# Reading an Antibody Interface on ORF86, One Substitution at a Time

The surface covered here is mostly the exposed edge and face of a β-sheet, with nearby loops and one helix contributing at the rim. It belongs to ORF86, a protein from Gammaproteobacteria, and the binder is an antibody Fv made of two chains, VH and VL. Every structure and every outcome below is a computed prediction; no binding has been measured.

Target, ORF86: MSSCRVFEGRRYEVIFGSDVQRNGVYLELSDRTDAVIEILAEVFFYDEVGKVVFNTYKEGIPFQLIHWLVESATKEGWPITWPEL

Starting binder, VH and VL: VH: QVQLVQSGAEVKKPGSSVKVSCKASGGSIRYYGISWVRQAPGQGLEWMGGIVRFFGTINYAQKFQGRVTITADESTSTAYMELSSLRSEDTAVYYCARAGSREGPSSSHFYDAIGIWGQGTTVTVSS VL: QSALTQPASVSASPGQSITISCTGTSSDVRYFEYVSWYQQHPGKAPKLLIFDVSKRLSGVSHRFSGSKSGNTASLTISGLQAEDEADYYCASRLTGTTAVFGTGTKVTVL

The two are predicted to dock like this:
């Protein structure tokens, strides 16, 4: 489910993968405009314990890209819930 | 911790089939590559094939194409490998293993490093 | 061409360093971006040591290191210890969707 978007003249991608070190799965937002890929942020699912976290690796990430990343993670159906009141 | 627990040892006659199970306890197989790797006595590791349920992909090593069938059942977190038309040279320890996966340029997955291995299943083929 | 070439055996005394090579047979240099290394003691399942050429899995001794040059990857074991006596395998992708192991290297600690 790789997807690409162009925003303000730069090419961005959201990539799904799994991590053998952390034993979980991720959606990774990266800037792929240039030959050297820059990882900007990720949503990481620790599927063993059911915990979802958000990590950033750069400052000043346009909100549209974060919204896209979070929306993509939501569509995966990972257990993101709010406490009941 | 996730563990892969395989079915027990089997003794088979030439020409028959064997089906080995691999259950992931404490975790899921949905998002990961499940690879099957065998090792004949005194020999090296040989990749047989793998499955990624999330991407809907199954890949086999050319050597085993036509004799091996790999499946997975997410509801039981169990993968299976079936090898048919057994010969004496199929005598080996068969491992299941959970590998990383990642979307690739062609929208296919990559089999990344294999971080978790089952205990192995000895299959002996003799008449 | 279906396997990565490793030396059959390597031996050294405790405290010495050894290097195990893993060589592909052609133009598949980009698959060596994802080389992994495994240790296997007799009667045991393999264990992942190194992934993505040089990244150590958490809990693996810093005595193990990985590198590559061209289509040859290398595993170096420094400060060799008795428990390092085992078989070692590299692995990489053969295509985008299939994998291949190296021929294996038996390490003997003298």

Residues are numbered sequentially along each chain, not by an antibody scheme. The target surface mixes apolar patches (F16, V20, V25) with acidic residues (E13, E28, D47, E48, E76). VH does most of the work. In CDR-H1, Y31 and Y32 lie against F16, V25 and D47. In CDR-H2, F54 and F55 cover F16. In CDR-H3, R102 pairs with E28, while the backbones of S101 and E103 hydrogen-bond to the backbones of target S18 and F16. VL adds a smaller contact around V20 and Q21.

Each design is compared with the parent sequence, meaning the best binder so far.

## 1. VH Y31R + VH I116L + VL S58A

When VH Y31R + VH I116L + VL S58A is modeled, the complex with the target is predicted to be destabilized, and the parent sequence is kept. In the parent, VH Y31 (CDR-H1) rests on target F16 and V25, VH I116 (CDR-H3) only grazes N23, and VL S58 (CDR-L2) hydrogen-bonds to Q21 through its backbone. The new interface could not be modeled reliably, so its contacts are unknown. One plausible factor is that a charged arginine suits the apolar F16 and V25 less well than an aromatic ring does, but the three changes cannot be separated.

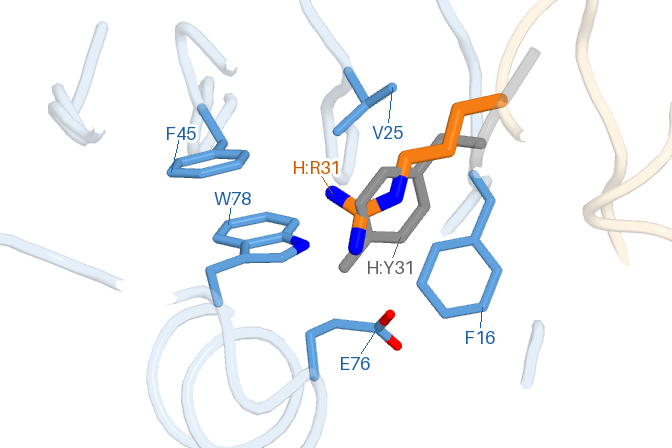
Close-up of VH Y31R, with the old side chain in gray, the new one in orange and target residues F16, V25, F45, E76 and W78 in blue. Throughout, dashed lines are the polar contacts of just the one model drawn; the text follows the consensus of the predictions, so the two can differ.

## 2. VH G26A + VH Y32L + VH S101L

VH G26A + Y32L + S101L is predicted to be strongly unfavorable for binding, so the parent sequence stands. Y32 (CDR-H1) is a busy residue: it packs against target S18, V25 and D47, and its side chain hydrogen-bonds to D47 and to the backbone of G24. S101 (CDR-H3) pairs with S18 through its backbone, and G26 (CDR-H1) lies near E48. No trustworthy model of the variant is available. Leucine cannot make the polar contacts of tyrosine, which may contribute to the loss, though the other two substitutions may share in it.

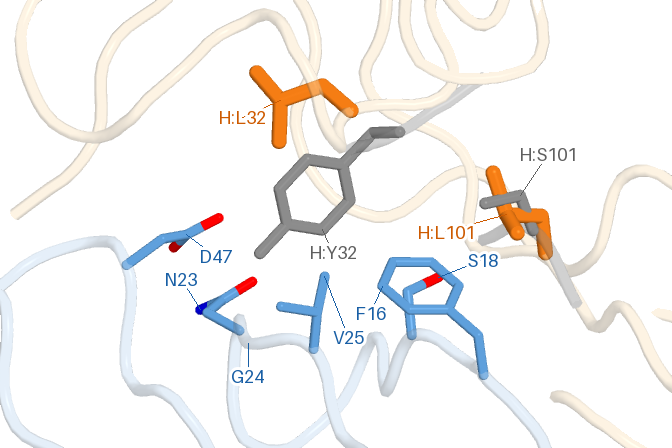
Close-up of VH Y32L and S101L, with target residues F16, S18, N23, G24, V25 and D47.

## 3. VH G100H

VH G100H yields a binder that, compared to the parent sequence, is predicted to grip the target more firmly. It becomes the new parent. Position 100 is in CDR-H3, where glycine, having no side chain, comes only marginally close to target S18 and V20. Histidine packs against both. As this is a single substitution, the predicted gain belongs to it, and the likely reason is simply that a larger side chain covers more of the target.

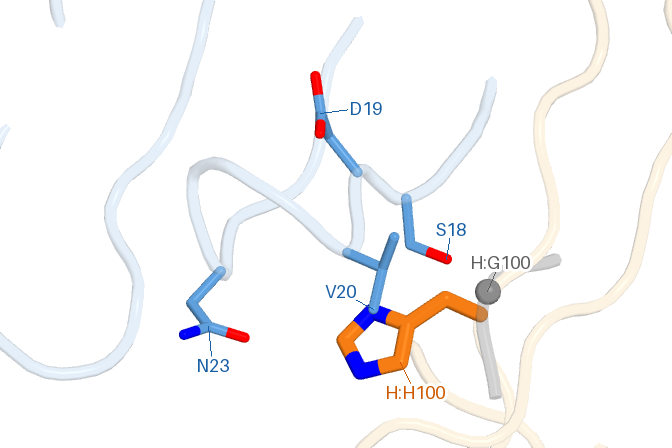
Close-up of VH G100H, with target residues S18, D19, V20 and N23.

## 4. VH S107W

What VH S107W produces, where the target is concerned, is weaker predicted binding, and the parent sequence is retained. S107, in CDR-H3, has no lasting contact with the target. Tryptophan does find partners, packing against I15 and R32, while the backbone of E103 gains a hydrogen bond to S2 and P105 moves onto E13. The contacts therefore do not explain the result. The lesson is that added contacts do not guarantee a better predicted interface.

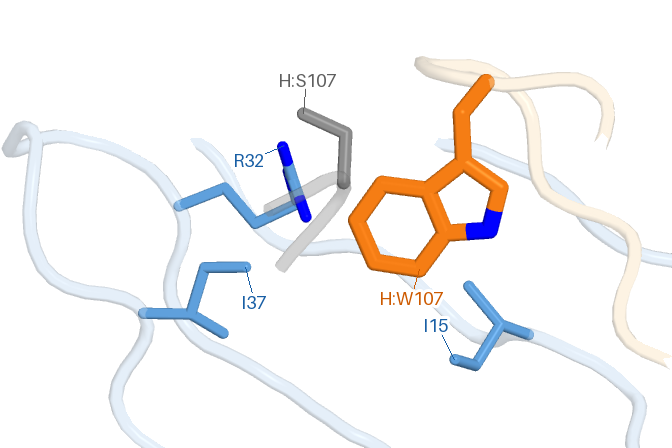
Close-up of VH S107W, with the old binder laid onto the new pose and target residues I15, R32 and I37.

## 5. VH S101A + VH E103K + VH P105A

With VH S101A + E103K + P105A in CDR-H3, the modeled complex is destabilized relative to the parent sequence, which remains in place. The backbone pairing of position 101 with S18 and of position 103 with F16 survives. E103 gives up its packing on I15 and F16, whereas A105 gains packing and a backbone hydrogen bond at E13. Further away, Y32 loses its packing on V25 and D47, and V2 its packing on E48. Those distant losses may matter, but the model cannot say which substitution causes them.

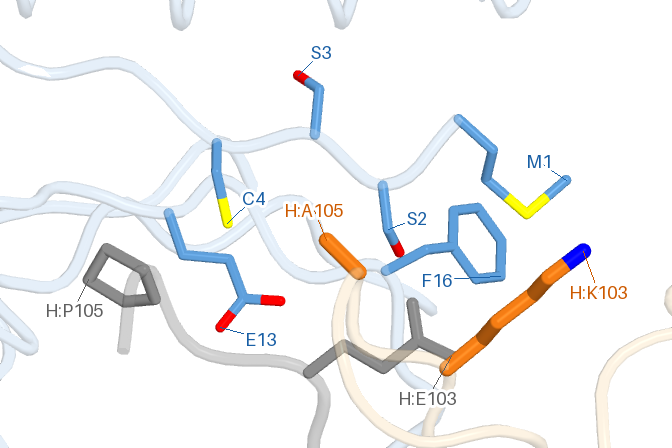
Close-up of VH E103K and P105A, with the old binder laid onto the new pose and target residues M1, S2, S3, C4, E13 and F16.

## 6. VH Y31R + VH Y32G + VH S106G

VH Y31R + Y32G + S106G is predicted to be highly unfavorable for binding, and the parent sequence carries on. The two CDR-H1 tyrosines are adjacent: Y31 covers F16 and V25 and hydrogen-bonds to W78, and Y32 packs against S18, V25 and D47 while hydrogen-bonding to D47. S106 (CDR-H3) has no steady contact. The variant's pose is too uncertain to read. Replacing two aromatic residues with a charge and a bare glycine probably strips away much of this surface contact, although their separate shares are unknown.

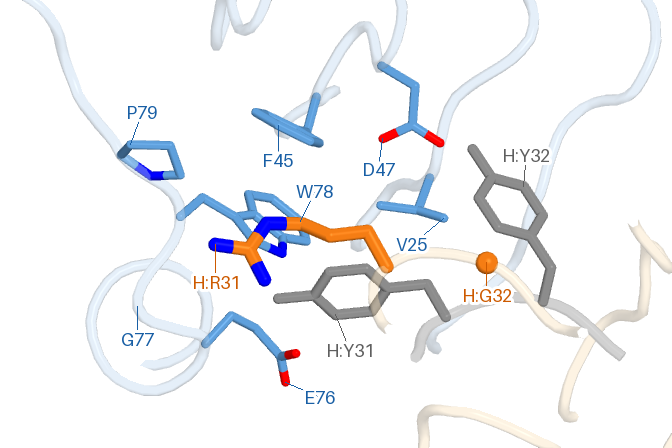
Close-up of VH Y31R and Y32G, with target residues V25, F45, D47, E76, G77, W78 and P79.

## 7. VH Y31D + VH F54Y + VH G104S

VH Y31D + F54Y + G104S yields a binder predicted to grip the target less firmly than the parent sequence does, so nothing is carried forward. D31 (CDR-H1) keeps contact with V25 but loses F16 and the hydrogen bond to W78, and it sits close to the like-charged E76. Y54 (CDR-H2) exchanges packing on F16 and E76 for a hydrogen bond to E76. S104 (CDR-H3) gains a hydrogen bond to E13. Repulsion between D31 and E76 is a reasonable suspect, but not an isolated one.

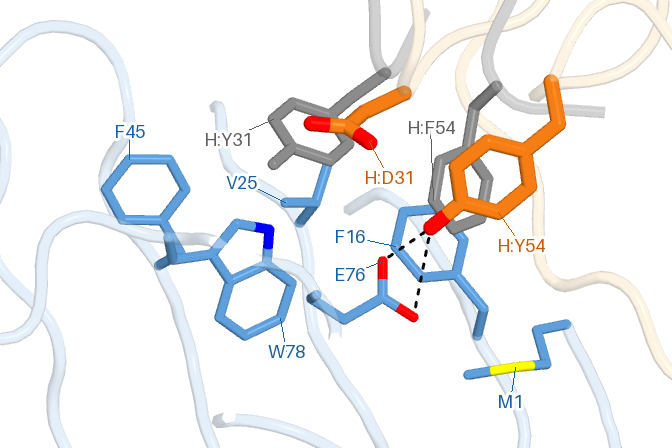
Close-up of VH Y31D and F54Y, with target residues M1, F16, V25, F45, E76 and W78.

## 8. VH F54Y + VH I58E + VH H100G

What VH F54Y + I58E + H100G produces is essentially unaltered predicted binding, and the parent sequence is kept. This time Y54 (CDR-H2) retains its packing on F16 and E76 and adds a hydrogen bond to E76. I58, also in CDR-H2, touches nothing steadily as either isoleucine or glutamate. G100 (CDR-H3) gives up the histidine's packing on S18 and V20. The extra hydrogen bond may offset that loss, but a combined result cannot confirm it.

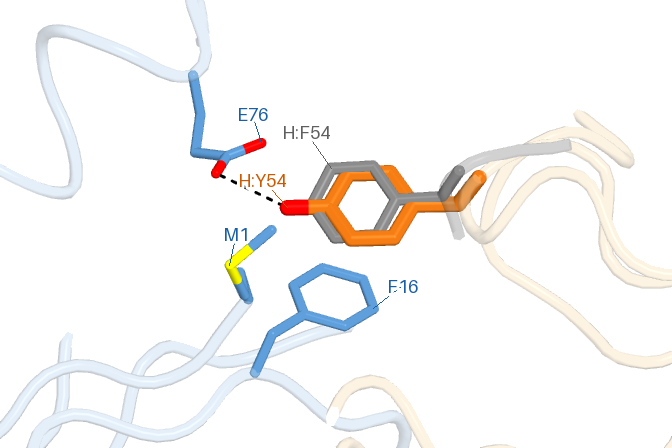
Close-up of VH F54Y, with target residues M1, F16 and E76.

## 9. VH P105A

When VH P105A is modeled alone, the complex is predicted to be unaffected, and the parent sequence does not change. P105, in CDR-H3, makes only slight contact with target R32. Alanine's backbone hydrogen-bonds to S2 and E13, and the residue packs against S2 and S3. Why these additions bring no predicted gain is not evident from the contacts.

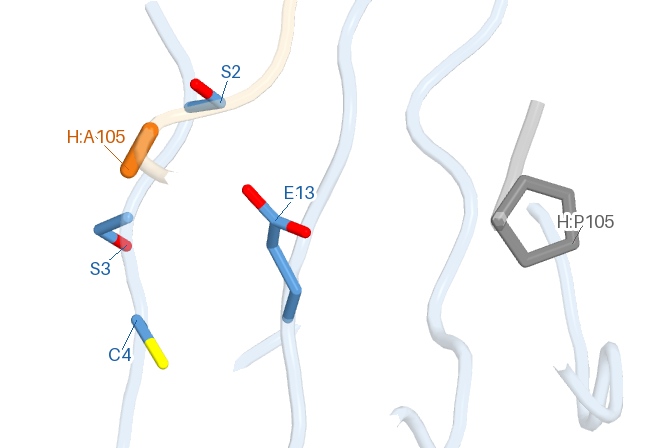
Close-up of VH P105A, with the old binder laid onto the new pose and target residues S2, S3, C4 and E13.

## 10. VH H100Q + VH E103K + VH F110Y

VH H100Q + E103K + F110Y, all in CDR-H3, is predicted to be favorable for binding, and it becomes the new parent. Q100 loses packing on S18 but still covers V20, and its side chain hydrogen-bonds to the V20 backbone. K103 drops the glutamate's packing on I15 and F16 yet keeps the backbone pairing with F16. Position 110 has no steady contact before or after. Glutamine's ability to pack and hydrogen-bond at once may help, but the gain belongs to the set.

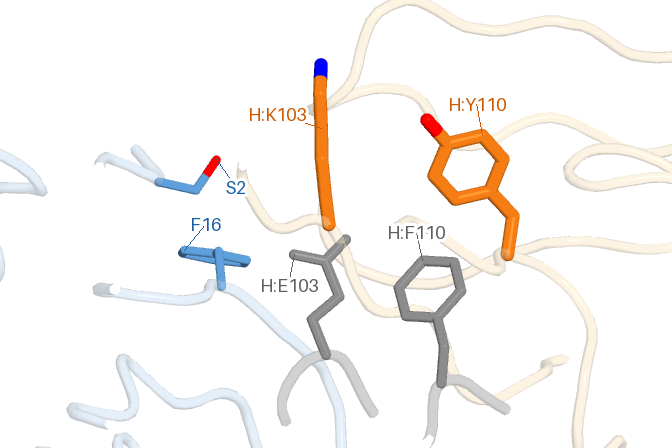
Close-up of VH E103K and F110Y, with the old binder laid onto the new pose and target residues S2 and F16.

## 11. VH R102D

VH R102D yields a binder predicted to grip the target far less firmly than the parent sequence, which is retained. R102, in CDR-H3, packs against I15, hydrogen-bonds to Y26 and forms a salt bridge with E28. The variant has no dependable pose, but the chemistry is plain: aspartate reverses the charge, so attraction to E28 would give way to repulsion. Here a single substitution accounts for the whole predicted loss.

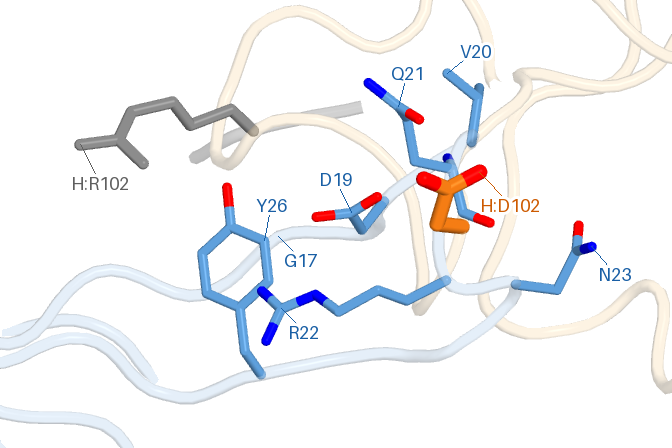
Close-up of VH R102D, with the variant laid onto the earlier design's pose and target residues G17, D19, V20, Q21, R22, N23 and Y26.

## 12. VH S28L + VH S101A + VH P105A

What VH S28L + S101A + P105A produces is tighter predicted binding, and this design replaces the parent sequence. S28 (CDR-H1) merely approaches D47; L28 packs against it and adds a backbone hydrogen bond. A101 (CDR-H3) preserves the backbone pairing with S18. A105 (CDR-H3) loses the proline's packing on S2, S3, C4 and E13 but hydrogen-bonds to S2 and E13 through its backbone. The larger side chain at 28 may contribute, though no variant tests it alone.

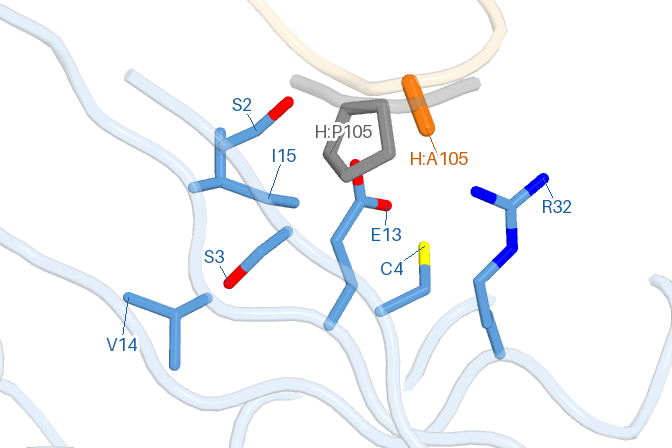
Close-up of VH P105A, with target residues S2, S3, C4, E13, V14, I15 and R32.

## 13. VH F55L + VH A113V + VH I116V

When VH F55L + A113V + I116V is modeled, the complex is predicted to be destabilized, and the parent sequence stays. F55 (CDR-H2) packs on F16, but L55 shifts to M1. At the far end of CDR-H3, V113 loses most of the alanine's contact with V20, and V116 no longer reaches N23. VL L48 and F51 also lose their packing on V20. Poorer cover of F16 and V20 is the likely theme, with no single substitution to blame.

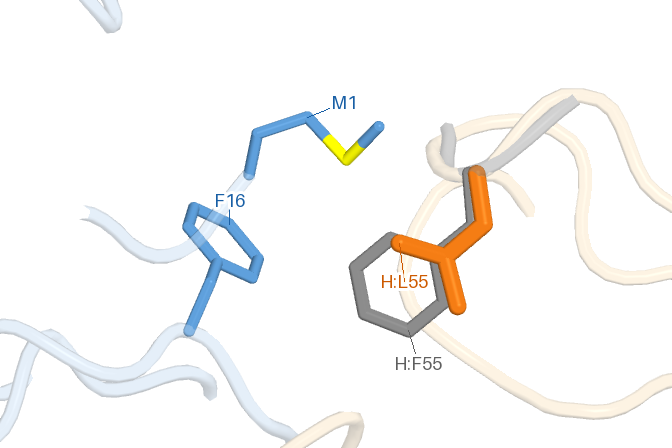
Close-up of VH F55L, with target residues M1 and F16.

## 14. VH G26P

VH G26P is predicted to be neutral for binding, so the parent sequence is not replaced. Position 26 opens CDR-H1, where glycine sits close to E48 without real packing. Proline packs against E48, and the backbone of Q1 gains a hydrogen bond to the same residue. Meanwhile, Y32 loses its hydrogen bond to the G24 backbone. These gains and losses may roughly cancel.

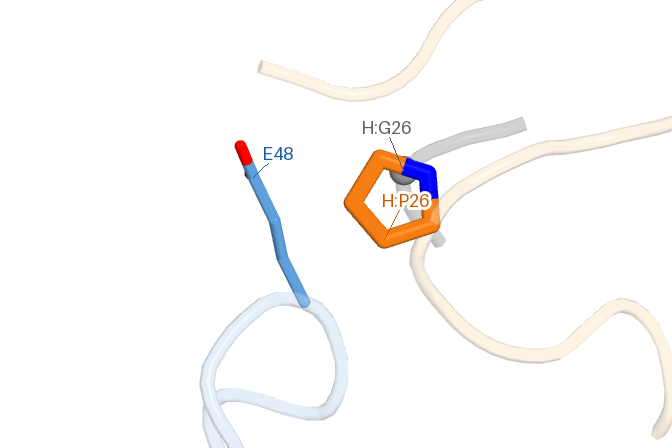
Close-up of VH G26P, with target residue E48.

## 15. VH Y32I + VH G104K + VH G115V

VH Y32I + G104K + G115V yields a binder predicted to grip the target much less firmly than the parent sequence, which again is kept. Y32 (CDR-H1) supplies packing on S18, V25 and D47 plus hydrogen bonds to D47 and the G24 backbone. G104 and G115, both in CDR-H3, make only light contact. The new pose cannot be trusted. Isoleucine has no group to replace tyrosine's hydrogen bonds, a likely part of the loss, but both glycine replacements remain possible contributors.

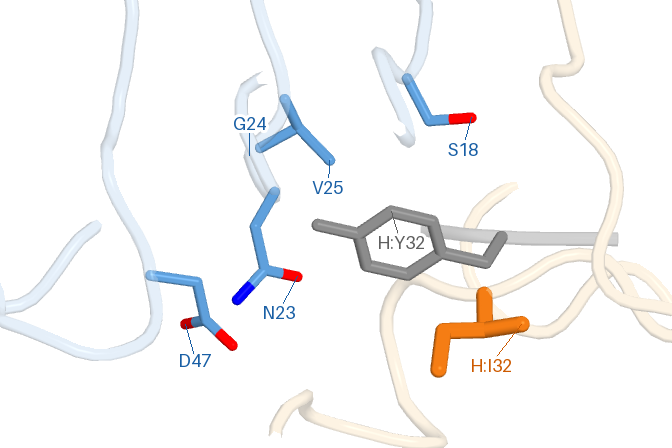
Close-up of VH Y32I, with target residues S18, N23, G24, V25 and D47.

## The best design

The best design is the one from section 12. It carries VH S28L, G100Q, S101A, E103K, P105A and F110Y relative to the starting binder, and its predicted binding is far better.

Final binder, VH and VL: VH: QVQLVQSGAEVKKPGSSVKVSCKASGGLIRYYGISWVRQAPGQGLEWMGGIVRFFGTINYAQKFQGRVTITADESTSTAYMELSSLRSEDTAVYYCARAQARKGASSSHYYDAIGIWGQGTTVTVSS VL: QSALTQPASVSASPGQSITISCTGTSSDVRYFEYVSWYQQHPGKAPKLLIFDVSKRLSGVSHRFSGSKSGNTASLTISGLQAEDEADYYCASRLTGTTAVFGTGTKVTVL

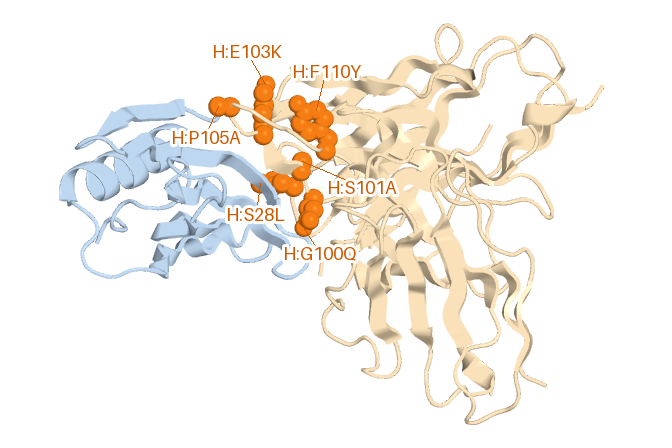
The whole final complex, with the target in pale blue, the binder in pale orange and the side chains that differ from the start shown as orange spheres.

## What this target wants from a binder

The clearest single requirement is a positive charge at VH 102, where arginine meets E28; the predictions strongly disfavor an acid there. In CDR-H1, they favor keeping tyrosine at 32, which combines packing with hydrogen bonds. Leucine, glycine and isoleucine all appear in designs with large predicted losses, though always beside other changes. Tyrosine also looks preferable at 31, since arginine and aspartate occur only in weakened combinations.

Aromatic side chains at VH 54 and 55 suit F16. Tyrosine at 54 has mixed results in combinations, and leucine at 55 appears only in a weaker one. At VH 100, a side chain that reaches V20 is favored: histidine improves on glycine alone, and glutamine belongs to an improved set. Still, a return to glycine was neutral alongside two other changes.

VH 101 and 103 appear to serve mainly through their backbones, so alanine and lysine can be accommodated, although both also occur in a weaker combination. Alanine at 105 is neutral by itself. Leucine at 28 is promising but untested alone. On VL, the contacts with V20 and Q21 look worth preserving. Finally, the predictions advise against tryptophan at VH 107, despite the contacts it gains.